User: A methionine on a helix lies at the centre of this site on the CRM domain-containing protein from Desulfobacteraceae. How does the starting nanobody meet it?

Target: MILERENIVFLKGAQRKYLRGLAHNYNPAAFVGHKGITDSLINEINDALEACELIKVKFVDFKERKIKSMMALDIAEKTDSHLAGLIGHVAFYYRQHKDQGKRKIVLP

Starting nanobody: DVQLVESGGGLVQAGGSLRLSCAASGFTFSKRFMYWGRQAPGKGREWVSGINTAGSITAYASSVKGRFTISRDNAKNTLYLQMNNLKPEDTALYYCARGGGRSGGFAYWGQGTQVTVSS

Computed backbone of the complex, before any changes:
């Protein structure tokens, strides 16, 4: 139960741009392959978001841009995270840590 | 148990139409994105179409856009693929897929239904 609403509900354009800039040199934390969105993938992404709050996920061998975009949205919904962008084959996900003491990223 | 059961495949002449169905059980269908994929003999699996939970957003592979229509009936827990103007290159085993769950359920694929398009 949430008694107060301090979490980020919606990312603004400037915040999305800031997050993509911050993650520019990150290595992908997870990969989406021909099997699609598996439970192991969702677990990897959740673990990475818990550790880092901001991650890259790379789509491998996805030729269909519209399906890739759909899957990127699906992943954000499944991980309760924000899609900060999809550039080429790389999706950027942000999820603020619920424990304020573990938060590493301050949004503008 | 999660189950996805495809049906509606068959043999059809080029230019013809088929409607595939995917009956879903064992999970809350209305809360999952759903997808169609296909695999032609000797080829890798490819994604064909996807649809969000409400059916308000759809996506298509470029090779099928304008010919195929994905839809869902959340009251009947059923996913559909209307395939029009079928071509020999659409010949494949078609299967539906559920996206993975937040709580760690399996990403599931059905067993598939064969579509064969003759020239």
């Amino acid at each position: 139960m949430i008694l107060e609403r301090e979490n980020i509900v919606f990312l603004k354009g400037a915040q999305r741009k800031y997050l993509r800039g911050l993650a520019h040199n990150y290595n992908p934390a997870a990969f989406v392959g021909h099997k699609g969105i598996t439970d192991s993938l969702i677990n990897e992404i959740n673990d990475a978001l818990e550790a880092c709050e901001l991650i890259k996920v790379k789509f491998v061998d996805f030729k269909e841009r519209k399906i890739k975009s759909m899957m990127a949205l699906d992943i954000a919904e499944k991980t309760d995270s924000h899609l900060a962008g999809l550039i080429g084959h790389v999706a950027f996900y942000y999820r603020q840590h619920k424990d304020q003491g573990k938060r590493k990223i301050v949004l503008p | 148990d999660v189950q996805l059961v495809e049906s509606g495949g068959g043999l059809v002449q080029a230019g013809g139409s088929l409607r595939l169905s995917c009956a879903a059980s064992g999970f809350t269908f209305s809360k999952r994105f759903m997808y169609w994929g296909r695999q032609a003999p000797g080829k890798g699996r490819e994604w064909v179409s996807g649809i969000n939970t409400a059916g308000s957003i759809t996506a298509y592979a470029s090779s099928v856009k304008g010919r195929f229509t994905i839809s869902r009936d959340n009251a009947k827990n059923t996913l559909y693929l209307q395939m029009n103007n079928l071509k020999p290159e659409d010949t494949a085993l078609y299967y539906c897929a559920r996206g993975g769950g937040r709580s760690g359920g399996f990403a599931y694929w059905g067993q598939g239904t064969q579509v064969t398009v003759s020239s």

Advisor: With each chain numbered sequentially, that is target M70, surrounded by binder F33, Y35, I57 and A59. The binder's CDR3 reaches a loop around target I37. Every structure and binding effect here comes from computation, not experiment.

User: How does binding shift, if at all, with the binder swaps I51->W, G100->H and G104->N?

Advisor: Predicted binding shifts sharply downward, with no reliable pose. Originally, I51 grazes target M70, G100 shares a backbone hydrogen bond with target I37, and G104 has no stable contact. Added bulk may obstruct that close backbone approach.

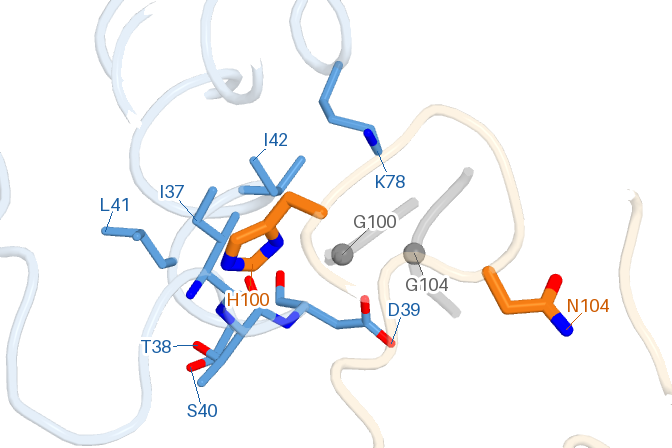
G100->H and G104->N overlaid on the earlier pose, with old side chains gray, new ones orange, and target residues including I37 and D39 blue. In every panel, a dashed line is a polar contact in that particular model; a bond that most other predictions lack is treated as absent in the text.

User: Does the I57->H, S103->D mutant gain or lose affinity?

Advisor: It gains predicted affinity and becomes the running best. In CDR2, histidine rests against target M70 as isoleucine does. In CDR3, position 103 goes from no lasting contact to brushing target D39. These small differences don't explain the gain.

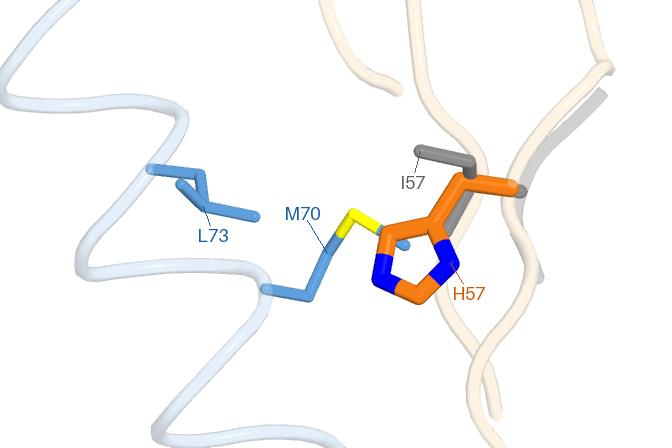
I57->H beside target M70 and L73.

User: Tell me whether Y35->M with R102->Y affects binding.

Advisor: It seems to: modelled binding weakens greatly, leaving no dependable pose. In CDR1, Y35 lies against target M70 and M71 and hydrogen-bonds to target D74, while R102 meets target N46. Methionine lacks tyrosine's ring and hydroxyl, a plausible cost.

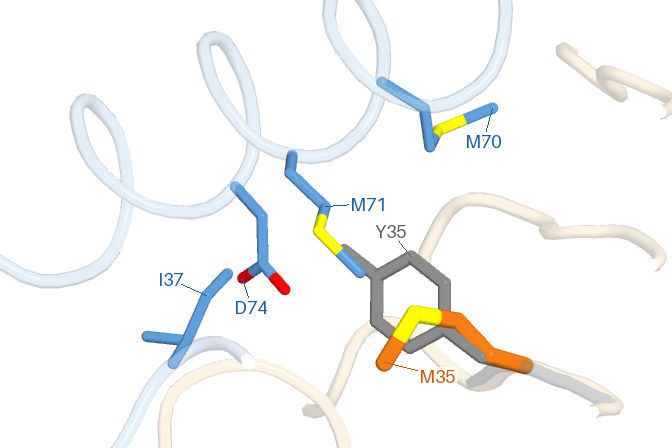
Y35->M overlaid on the earlier pose, near target M70, M71 and D74.

User: Is F33->L with H57->I predicted to strengthen or weaken binding?

Advisor: To weaken it greatly, with no convincing pose. The CDR1 ring of F33 spans target M70, L73, D74 and E77, a surface leucine may cover poorly. H57->I merely restores the starting residue beside target M70, so suspicion falls mainly on F33->L.

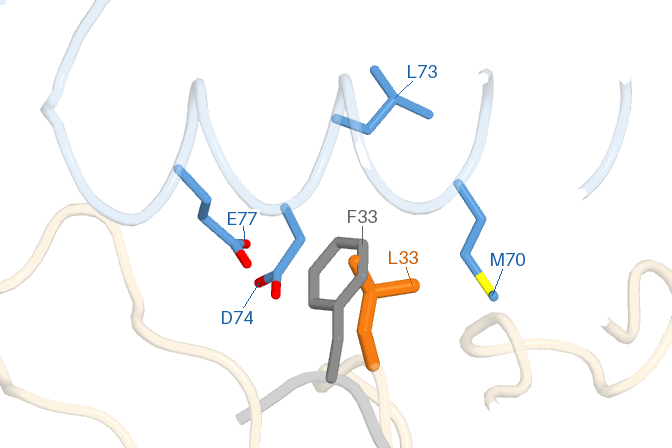
F33->L beside target M70, L73, D74 and E77.

User: How does binding shift with T53->N and G100->R?

Advisor: It shifts far downward in the prediction, and the pose becomes uncertain. T53 only skims target E77, whereas G100 bonds to the backbone of target I37. Arginine may not fit where glycine does.

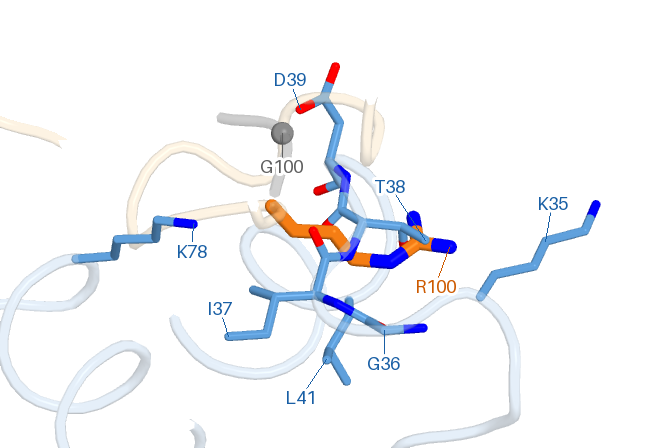
G100->R overlaid on the earlier pose, near target I37, T38 and K78.

User: Explain whether R102->F with G104->S gains or loses affinity.

Advisor: Neither; computed affinity is roughly conserved, and the running best stands. R102's contact with target N46 and G104's backbone hydrogen bond to target D39 both disappear without replacement, suggesting that they are dispensable.

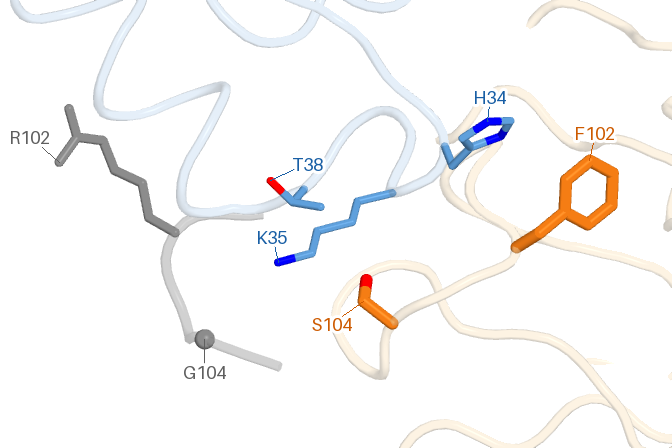
R102->F and G104->S near target H34, K35 and T38, with the old binder overlaid on the new pose.

User: Does H57->W with A107->D affect binding?

Advisor: It appears to: predicted binding weakens severely, with no trustworthy pose. Beforehand, H57 touches target M70, and A107 grazes target K35, I37 and T38. Tryptophan could be too large, or aspartate could bring charge into a cramped spot.

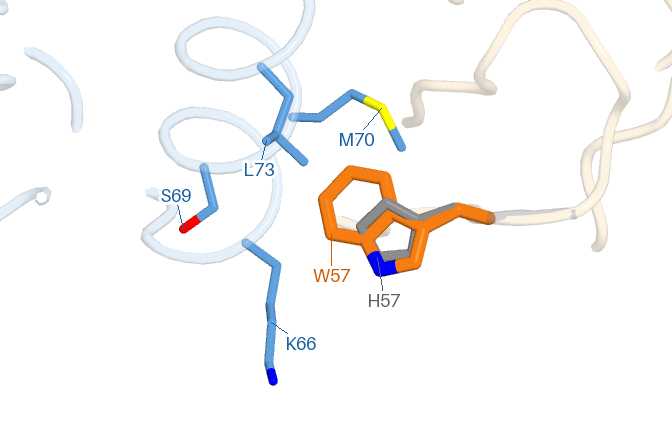
H57->W overlaid on the earlier pose, near target K66, M70 and L73.

User: Should F33->N, G99->E and G101->N strengthen or weaken binding?

Advisor: They are predicted to weaken it greatly, and no clear pose emerges. The mutant removes F33's ring from the target helix and replaces two glycines: G99, which brushes target I37 and K78, and G101, whose backbone bonds to target D39. Lost hydrophobic cover and reduced loop flexibility may both matter.

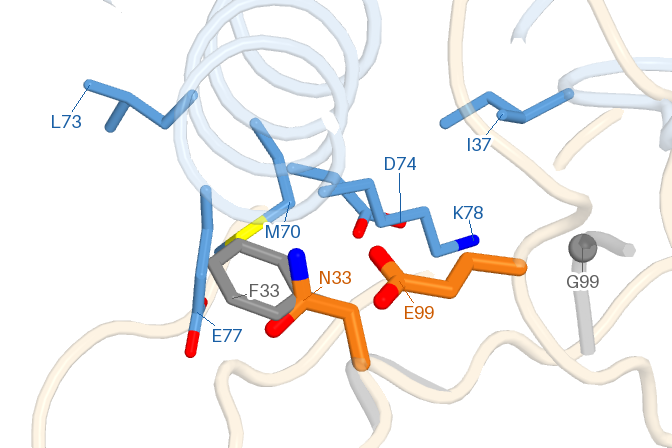
F33->N and G99->E overlaid on the earlier pose, near target I37, M70, D74 and K78.

User: Which way does binding shift with A59->M and R102->K?

Advisor: Steeply downward, as modelled, without a reliable pose. A59 nestles against target K66, I67 and M70, where methionine may lack room. R102 contacts target N46, but lysine keeps its charge and seems the milder swap.

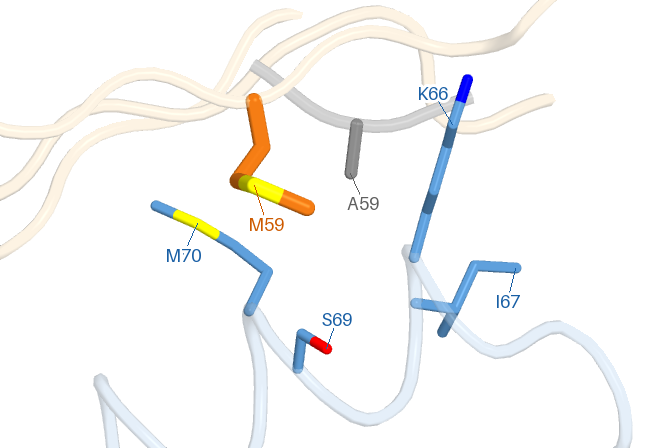
A59->M beside target K66, I67 and M70.

User: Does the G50->I, G99->N mutant gain or lose affinity?

Advisor: It gains predicted affinity, and both swaps join the running best. Where the glycines make only glancing contact, I50 presses against target I67 and M70, and N99 against target I37 and K78. Isoleucine plausibly fills a hydrophobic gap, though neither swap is tested alone. Binder S62 adds a hydrogen bond to target E64, while Y35 loses its packing against target M70, and W47 against target I67.

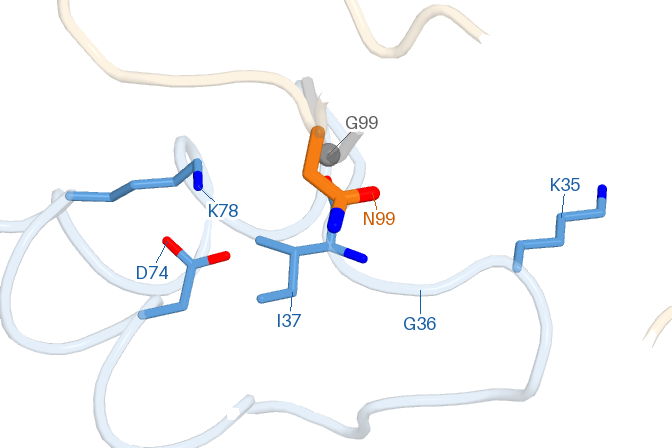
G99->N beside target I37, D74 and K78.

User: Tell me whether R32->Y, G101->S and R102->L affect binding.

Advisor: They seem to: computed binding improves, making this the running best. Y32 has no stable contact, but replacing arginine removes a positive charge near target K78, probably easing repulsion. Position 101 trades a backbone bond to target D39 for a hydrogen bond to target K35's backbone and contact with target T38. R102 has no steady partner by this stage, whereas L102 pairs backbone to backbone with target K35. The pose shifts, with binder D103 meeting target K35 and N99 leaving target I37.

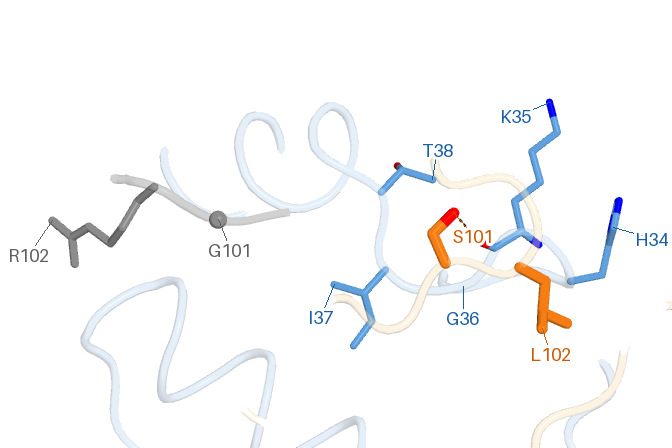
G101->S and R102->L near target K35 and T38, with the old binder overlaid on the new pose.

User: Is I50->G with L102->T expected to strengthen or weaken binding?

Advisor: It is expected to weaken it. Glycine only skims target I67 and M70, and T102 loses the backbone bond to target K35. In the shifted pose, binder S101 also loses its bond to that lysine, and the aromatic contacts rearrange. Either swap could be responsible.

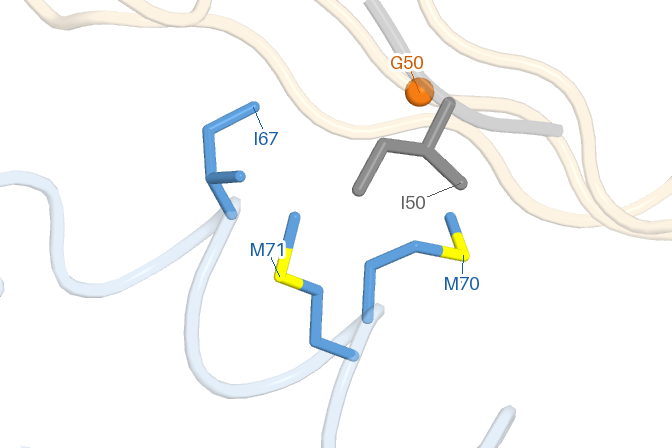
I50->G beside target I67, M70 and M71.

User: How does binding shift with G100->I and S101->Y?

Advisor: Predicted binding shifts far downward. I100 reaches target M71 and Y101 lies against target K35 and T38, but the hydrogen bonds these positions make to the backbone of target I37 and K35 vanish. Extra packing apparently cannot replace them.

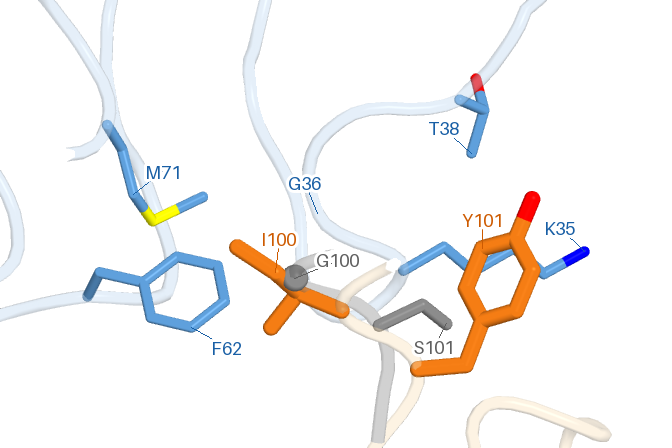
G100->I and S101->Y near target K35, T38 and M71, with the old binder overlaid on the new pose.

User: Does G100->F with S101->F gain or lose affinity?

Advisor: It loses a great deal of modelled affinity. F100 finds target F62 and M71, while F101 only brushes the target loop. The same two hydrogen bonds disappear, as does binder A59's contact with target M70, again suggesting that bulk here disturbs the fit.

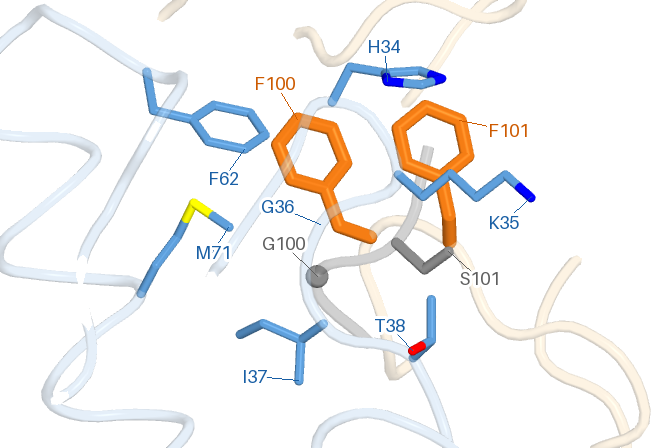
G100->F and S101->F beside target K35, I37, F62 and M71.

User: Does F33->H with Y35->R affect binding?

Advisor: It seems to: predicted binding weakens drastically, with no credible pose. F33's broad contact with the target helix and Y35's hydrogen bond to target D74 are both at stake. Arginine could in principle pair with that aspartate, but these more polar replacements may suit the partly hydrophobic surface poorly.

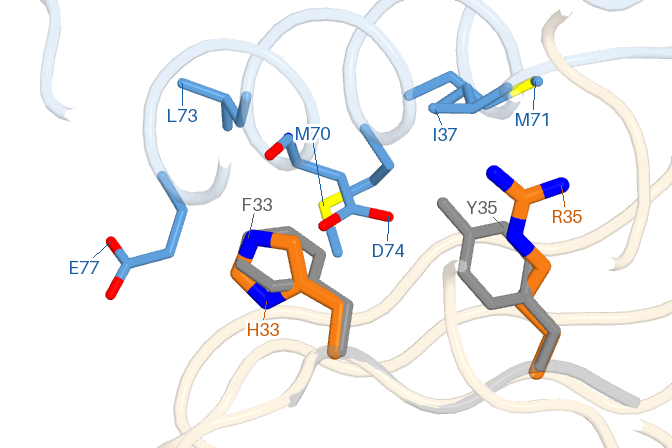
F33->H and Y35->R overlaid on the earlier pose, near target M70, L73 and D74.

User: Is F33->Y with S101->Y predicted to strengthen or weaken binding?

Advisor: To weaken it greatly. As the pose shifts, Y33 gains a hydrogen bond to target D74 and touches target I37, but leaves target L73 and E77. Y101 contacts target K35 without serine's hydrogen bond, and binder S62 loses a bond to target E64. The new bond apparently cannot offset these losses.

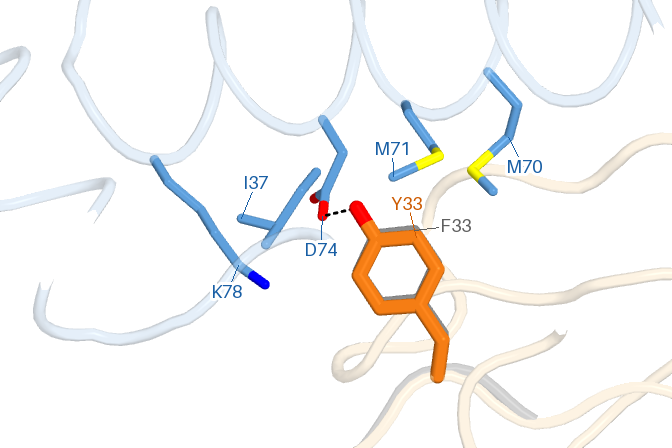
F33->Y near target I37, M70 and D74, with the old binder overlaid on the new pose.

User: How does binding shift with F33->M, H57->F and G100->F?

Advisor: Computed binding shifts sharply downward, leaving the pose unresolved. F33 and H57 normally flank target M70, and G100 bonds to target I37, so the mutant may disrupt helix and loop contacts together.

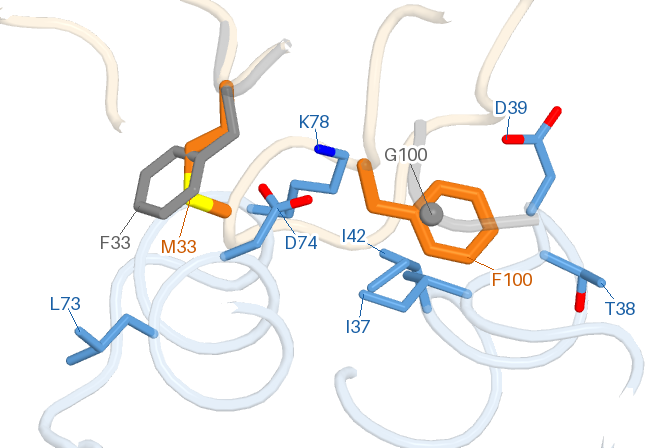
F33->M and G100->F overlaid on the earlier pose, near target I37, L73 and D74.

User: Which design is best overall, and what does this target want?

Advisor: The best carries R32->Y, G50->I, I57->H, G99->N, G101->S, R102->L and S103->D. It is predicted to bind far better than the start, with moderate confidence in its interface.

Its sequence: DVQLVESGGGLVQAGGSLRLSCAASGFTFSKYFMYWGRQAPGKGREWVSIINTAGSHTAYASSVKGRFTISRDNAKNTLYLQMNNLKPEDTALYYCARNGSLDGGFAYWGQGTQVTVSS

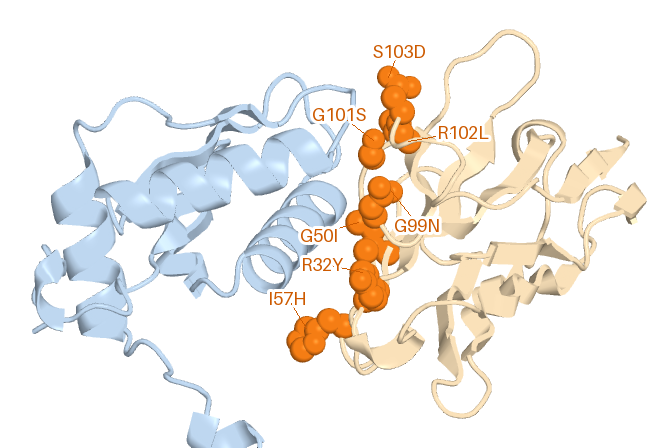
The whole final complex, with the target pale blue, the binder pale orange and side chains that differ from the start as orange spheres.

Along the target helix, the predictions favor binder F33 across target M70, L73, D74 and E77, and Y35 hydrogen-bonding to target D74. Hydrophobic W47 and I50, along with H57 and a small A59, cover the patch at target I67 and M70, while polar S62 bonds to target E64.

At the target loop, they favor hydrogen bonds to the backbone: binder G100 with target I37, and a small polar S101 and the backbone of L102 with target K35. They also lean toward an uncharged binder residue 32 near target K78.

They disfavor replacing binder F33 or Y35, or putting bulky side chains at binder positions 59, 100 and 101. Because every mutant combines swaps, each single-position preference remains an inference.